# Tuning a Nanobody Against an Archaeal UBC Core Domain Protein

The target is a UBC core domain-containing protein from Archaea.

Target sequence: MPLPKEILKQRLEHELAICRRKLRHEIICSDETFSNFPVQITVNMKGVPAPVMRNGILTHRYNHKFLIEITEDYPYQKPIIRWQTDIFHPNIMIPEDGGYVCTKLLDDWDFSSNLLSFFKGIESLLCNPNPSNPYGTDSCTRAAEYFYKHPEYKPPMIVEKKPTIGIVKPAGKDEGKEVKKEEKTPEETTEKKESNPSEN

Starting nanobody, numbered sequentially: QVQLVESGGGLVQAEGSLRLSCLVSGDLISKGVMGWYRQAPGKQREFVARINIYDKTKYADSVRGRFTISKDNSKKTLYLQMGSLQPEDTAVYYCRLLMANEYWGQGTQVTVSS

All structures and binding effects here are computed, not measured, and may be mistaken.

## Trial 1: A100P

The binder's Ala100, in CDR3, rests against the target's Tyr100 and forms a backbone hydrogen bond with its Tyr135. A100P renders the binder far less potent in predicted binding. No reliable complex emerges. Proline lacks an amide hydrogen and constrains the backbone, so it probably disrupts that bond.

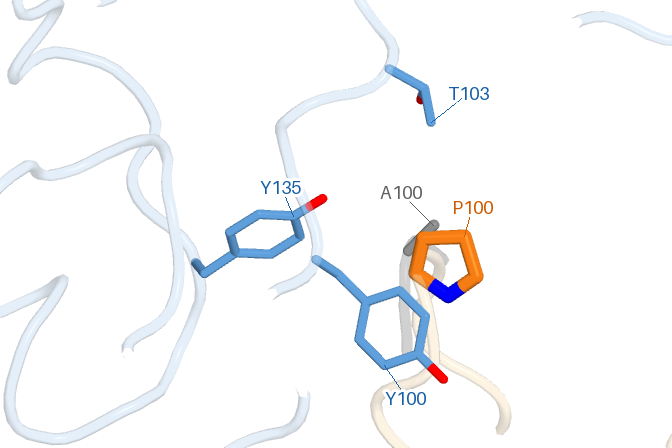
A100P overlaid on the earlier pose near target Tyr100 and Tyr135, with the old side chain gray, the new one orange and target residues blue. Dashes in these pictures mark polar contacts in a single prediction; a bond that most other predictions lack is treated as absent in the text.

## Trial 2: N52D

Asn52, in the binder's CDR2, hydrogen-bonds to the target's Asp97 and Glu96 backbone. The N52D variant is predicted to bind much less strongly than the running best. Its placement is uncertain. Aspartate cannot donate the amide's hydrogen bonds, and its charge probably repels both acidic residues.

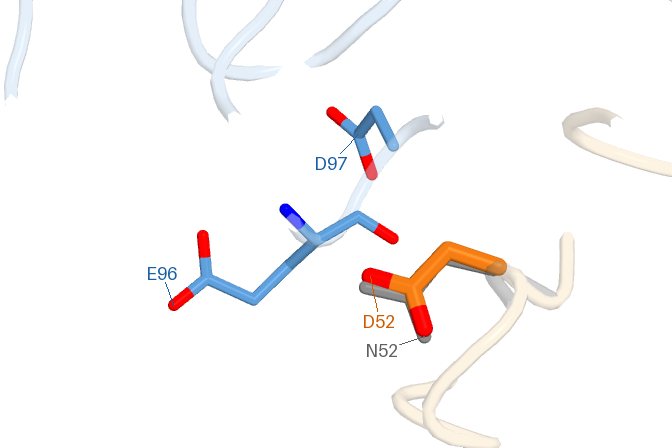
N52D overlaid near target Glu96 and Asp97.

## Trial 3: N101L

The binder's Asn101, in CDR3, has no lasting target contact. N101L, when placed in the running best, shifts predicted binding very unfavorably. The variant has no dependable binding mode, which the contacts do not explain.

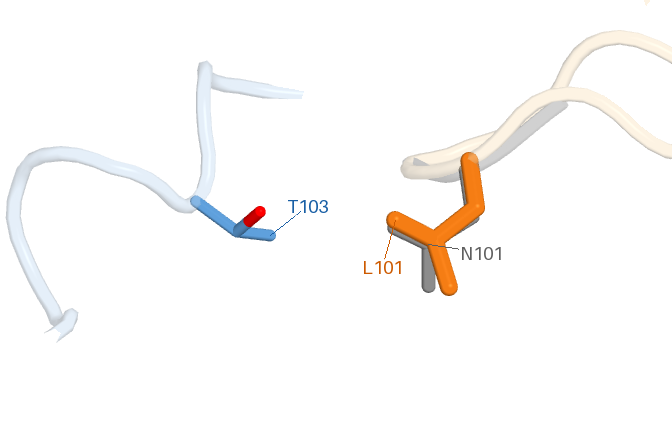
N101L overlaid near target Thr103.

## Trial 4: N52L, I53V, L98I

The binder's Asn52 and Ile53 engage the target's Glu96 and Asp97, while Leu98 in CDR3 lies against target Met93, Tyr135 and Gly136. Carrying N52L, I53V and L98I, the binder is expected to attach far less firmly. No trustworthy structure results. Losing Asn52's hydrogen bonds is a plausible cause, but no change is isolated.

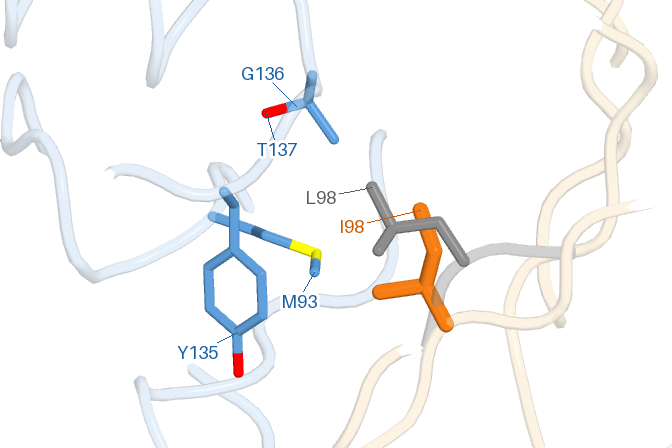
L98I near target Met93, Tyr135, Gly136 and Thr137.

## Trial 5: K58N, L98F, N101G

The binder's Lys58, in CDR2, forms a salt bridge with target Asp138; its Leu98 meets target Met93, Tyr135 and Gly136, and its Asn101 has no steady partner. Judged against the running best, the K58N, L98F, N101G variant's predicted hold is much looser. Its position is unresolved. Phenylalanine may crowd the site, or glycine may loosen CDR3.

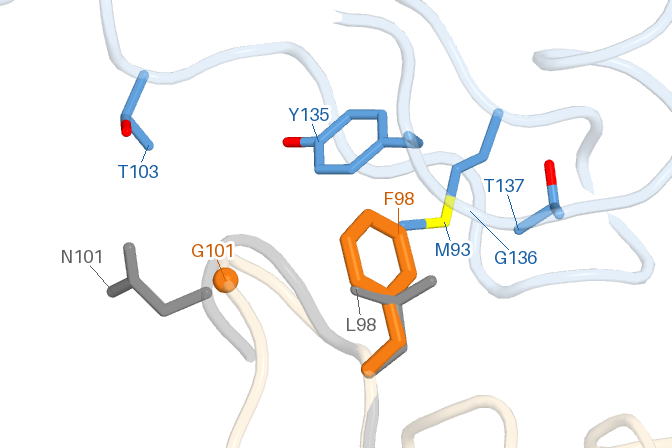
L98F and N101G overlaid near target Met93, Thr103 and Tyr135.

## Trial 6: Y54F

The binder's Tyr54, in CDR2, leans on target Glu96. Y54F renders the binder far less potent in modelled binding. The complex cannot be placed reliably. Only a hydroxyl is removed, and it makes no evident hydrogen bond to the target, so the loss is unexplained.

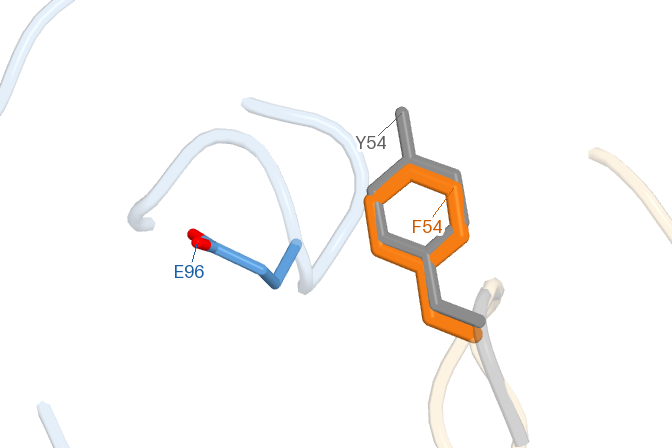
Y54F near target Glu96.

## Trial 7: M99W

Met99, in the binder's CDR3, lies against target Tyr100. The M99W variant is predicted to bind much less strongly than the running best. No convincing arrangement is found. A rigid indole may not fit where flexible methionine does.

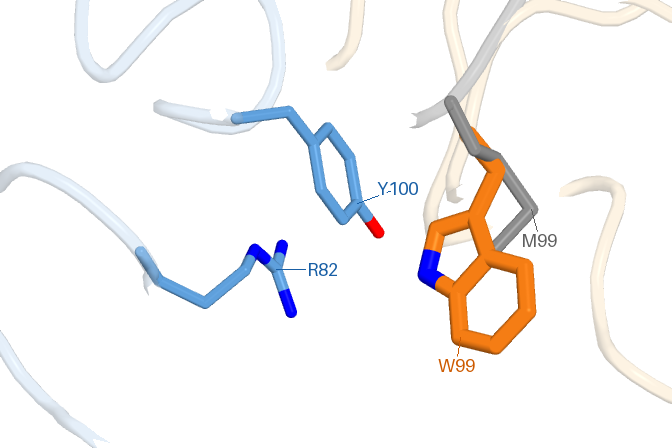
M99W overlaid near target Arg82 and Tyr100.

## Trial 8: L98I

The binder's Leu98 touches target Met93, Tyr135 and Gly136. L98I alone, when placed in the running best, shifts predicted binding favorably and is carried forward.

Ile98 keeps those partners and adds Thr137. The binder's Val33 also reaches Thr137, its Arg50 bonds to the Gly136 backbone, and its Glu102 meets Tyr135. Meanwhile, its Asn52 loses some packing and its Ile53 loses a backbone bond to Glu96. Branching nearer the backbone may seat CDR3 better against this target loop. The loss in trial 4 therefore probably involves the other two changes.

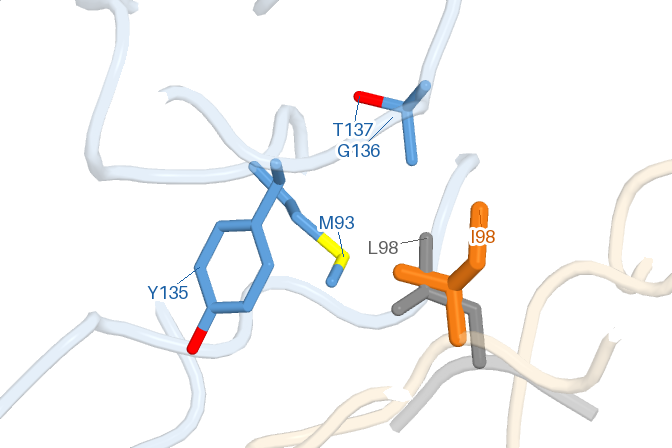
L98I near target Met93, Tyr135, Gly136 and Thr137.

## Trial 9: I53L

In the running best, the binder's Ile53 touches target Glu96. Carrying I53L, the binder is expected to attach more firmly, and the change is kept. Leu53 rests against target Asp97 and Gly98. Branching farther from the backbone may let it cover this stretch more closely.

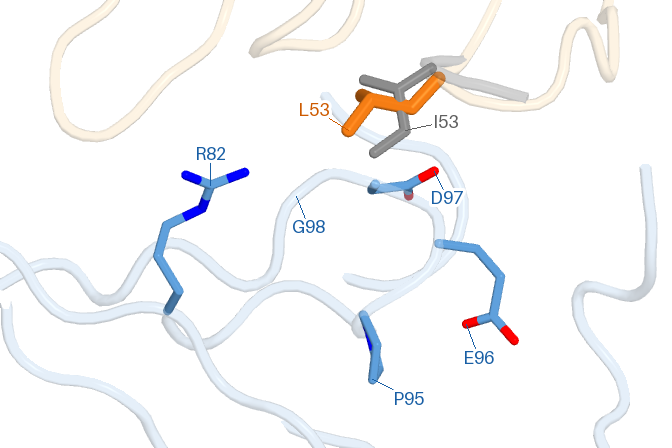
I53L near target Glu96, Asp97 and Gly98.

## Trial 10: V33I

Val33, in the binder's CDR1, contacts target Asp97 and Thr137. Judged against the running best, the V33I variant's predicted hold is much looser. No dependable complex forms in the model. The space between these two target segments may not admit an extra carbon.

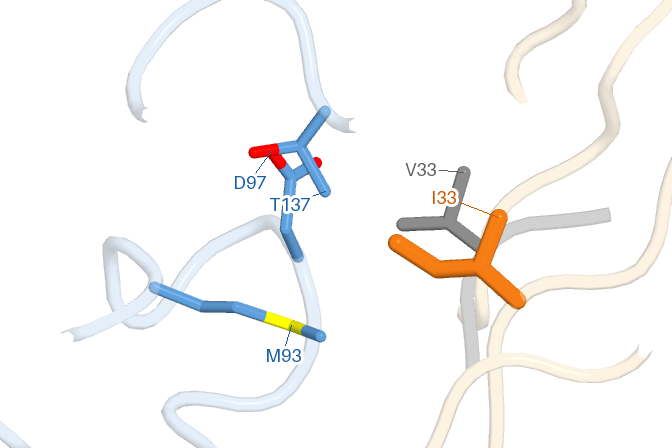
V33I overlaid near target Met93, Asp97 and Thr137.

## Trial 11: L53G

The binder's Leu53 covers target Asp97 and Gly98. L53G renders the binder less potent in predicted binding. Gly53 only grazes target Glu96. Removing the side chain sacrifices packing and may also make CDR2 floppier.

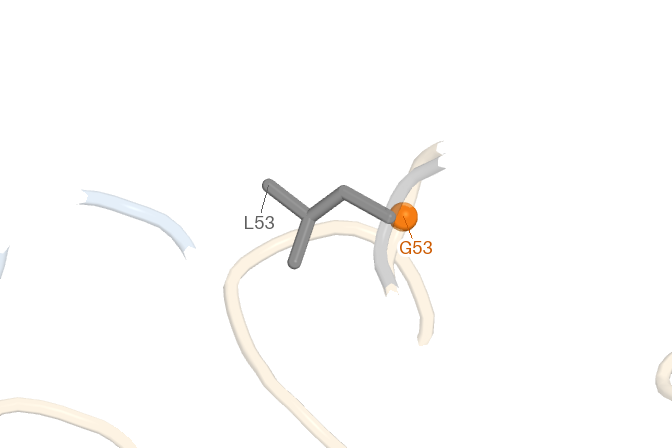
L53G, with the old binder overlaid on the new pose.

## Trial 12: Y54F, I98V, E102D

The binder's Tyr54 touches target Glu96, and its Ile98 touches Met93, Gly136 and Thr137. Its Glu102, in CDR3, meets Tyr135 and bonds to the Gly136 backbone. The Y54F, I98V, E102D variant is predicted to bind less strongly than the running best.

Phe54 retains Glu96, but Val98 touches only Tyr135, and Asp102 has no lasting contact. The two shortened side chains may lack the necessary reach, although their effects are not separated.

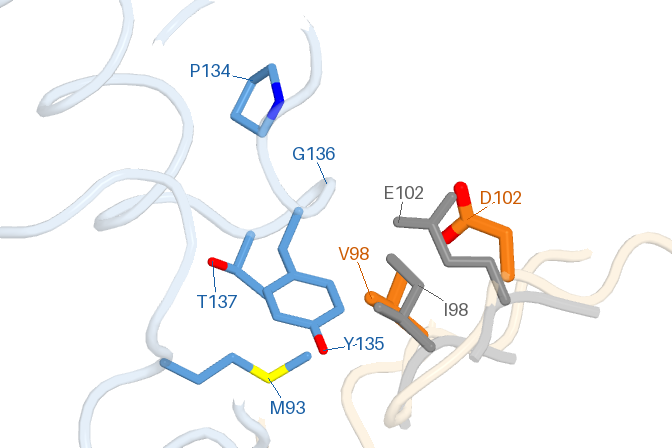
I98V and E102D near target Met93, Tyr135, Gly136 and Thr137.

## Trial 13: K31A, V33A, L53M

The binder's Lys31, in CDR1, makes a backbone hydrogen bond to target Tyr100. Its Val33 and Leu53 both touch target Asp97, along with Thr137 and Gly98 respectively. K31A, V33A and L53M together shift predicted binding very unfavorably. The variant's placement is uncertain. Alanine may underfill Val33's space, but any of the three could contribute.

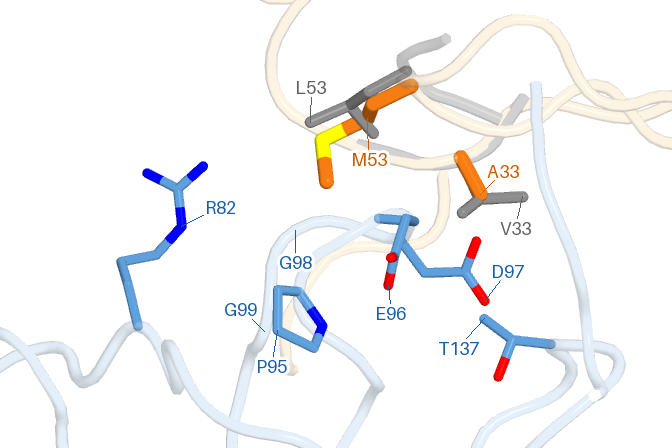
L53M and V33A overlaid near target Asp97, Gly98 and Thr137.

## Trial 14: Y54W, K56R, E102D

The binder's Tyr54 touches target Glu96, its Lys56 in CDR2 has no steady partner, and its Glu102 engages Tyr135 and Gly136. Carrying Y54W, K56R and E102D, the binder is expected to attach far less firmly.

Trp54 still meets Glu96 and the binder's Asn52 regains packing, but neither Arg56 nor Asp102 holds a contact. As in trial 12, shortening Glu102 may be costly, though tryptophan's bulk could also matter.

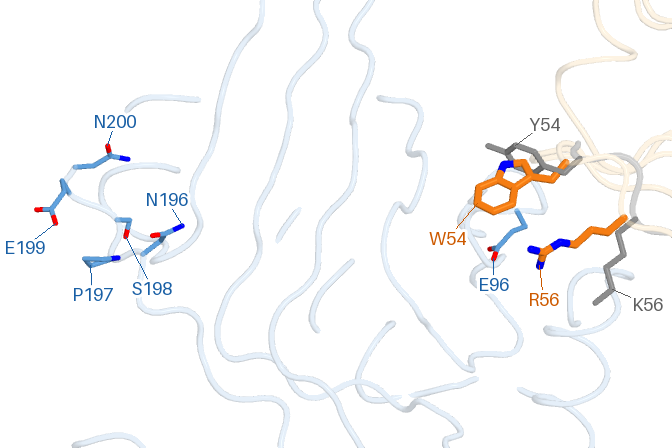
K56R and Y54W near target Glu96 and residues Asn196 to Asn200.

## Trial 15: Y54K, K56R, K58Y

The binder's Tyr54 leans on target Glu96, its Lys56 has no steady partner, and its Lys58 forms a salt bridge with target Asp138. Judged against the running best, the Y54K, K56R, K58Y variant's predicted hold is firmer. All three changes are carried forward.

Lys54 touches Glu96, Arg56 remains unengaged, and Tyr58 lies against Asp138 without the salt bridge. The binder's Ile98 loses target Met93. Positive charge near Glu96 or a broad ring against Asp138 may help, but no single change can be credited.

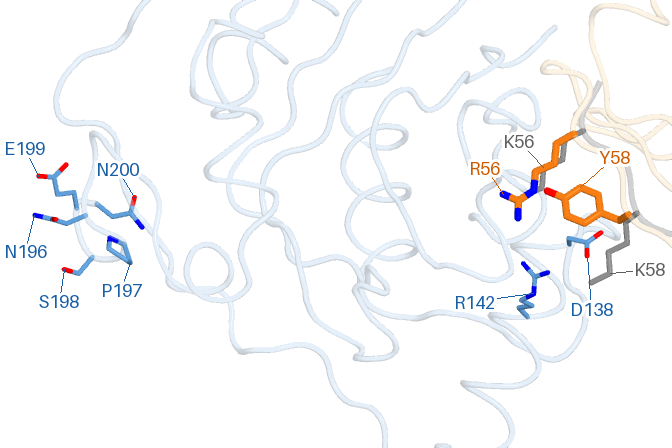
K58Y and K56R near target Asp138, Arg142 and residues Asn196 to Asn200.

## Trial 16: N52K

The binder's Asn52 sits against target Glu96 and Asp97, hydrogen-bonding to the latter. N52K renders the binder far less potent in predicted binding.

Lys52 gains a salt bridge with Asp97, but the binder shifts. Its Ile98 picks up target Met93 and Tyr135, while its Leu53 loses a backbone bond to Glu96, regained since trial 8. With aspartate also faring poorly, this position seems to need a compact, neutral hydrogen-bond donor.

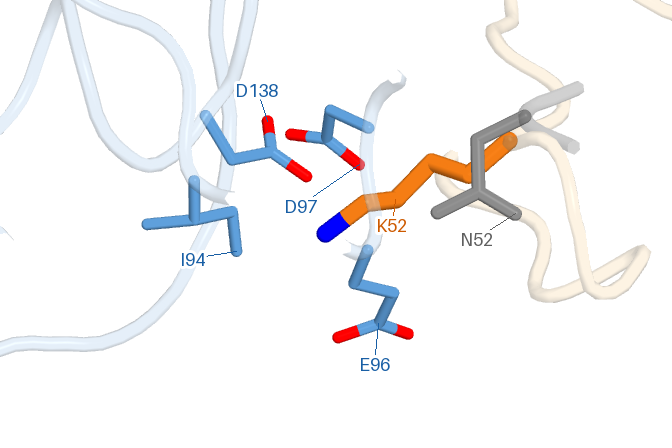
N52K near target Glu96 and Asp97.

## Trial 17: Y58F

The binder's Tyr58 rests against target Asp138. The Y58F variant is predicted to bind about as strongly as the running best, and is not kept. Phe58 preserves the contact although the binder moves, suggesting that the hydroxyl contributes little.

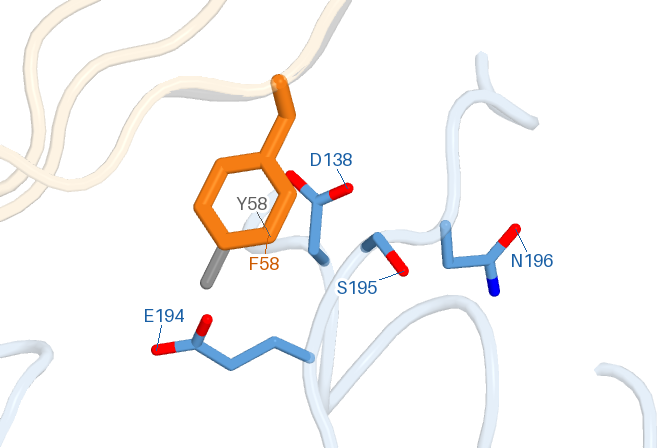
Y58F near target Asp138, with the old binder overlaid on the new pose.

## Trial 18: R50T

Arg50, in the binder's CDR2, bonds to the target's Gly136 backbone, touches Thr137 and forms a salt bridge with Asp138. R50T leaves predicted binding about where it was, and is not kept. Thr50 has no lasting contact, but the binder's Tyr37 now bonds to the Gly136 backbone, which may compensate.

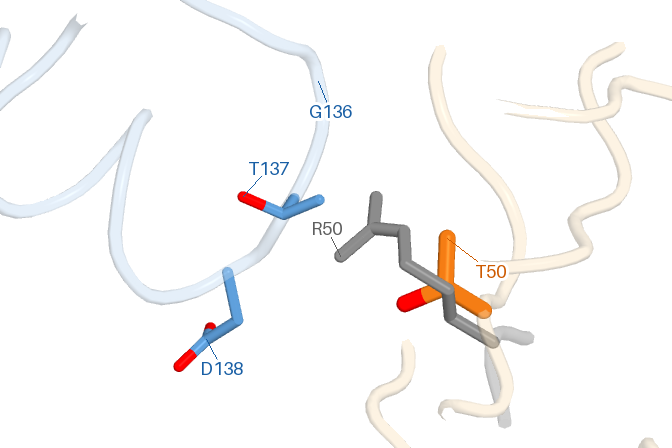
R50T near target Gly136, Thr137 and Asp138.

## What the target wants

The best design is the trial 15 variant, carrying I53L, Y54K, K56R, K58Y and L98I. It is predicted to bind far better than the start, with a confidently modelled interface.

Final sequence: QVQLVESGGGLVQAEGSLRLSCLVSGDLISKGVMGWYRQAPGKQREFVARINLKDRTYYADSVRGRFTISKDNSKKTLYLQMGSLQPEDTAVYYCRLIMANEYWGQGTQVTVSS

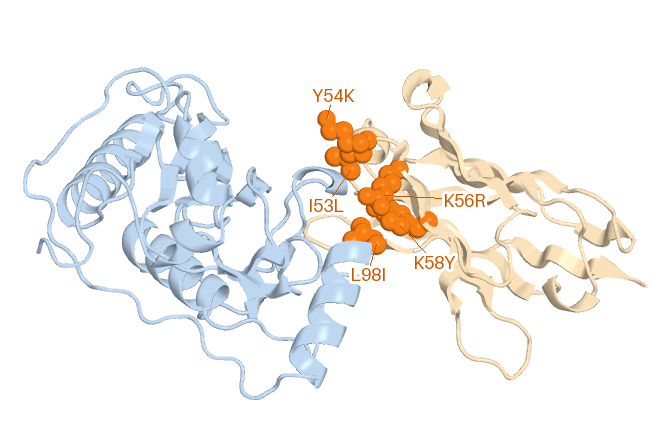
The final complex, with the target pale blue, the binder pale orange and the changed side chains as orange spheres.

The predictions favor a close fit to two target segments, Glu96 to Tyr100 and Tyr135 to Asp138. Against the first, the binder does best with a small amide at 52, leucine at 53 and flexible methionine at 99, supported by the backbone bond from Lys31. Valine at 33 spans both segments.

Against the second, the predictions favor isoleucine at 98, alanine with its backbone bond at 100, and probably glutamate's full reach at 102. Lysine at 54, arginine at 56 and tyrosine at 58 are supported only as a group, with phenylalanine about equal at 58. Either salt bridge to target Asp138 appears individually dispensable.

The changes to avoid, according to the predictions, are charge at binder position 52, extra bulk at 33 or 99, glycine at 53 and proline at 100. Leucine at 101 and phenylalanine at 54 also fare poorly in the starting design, for reasons the contacts do not reveal.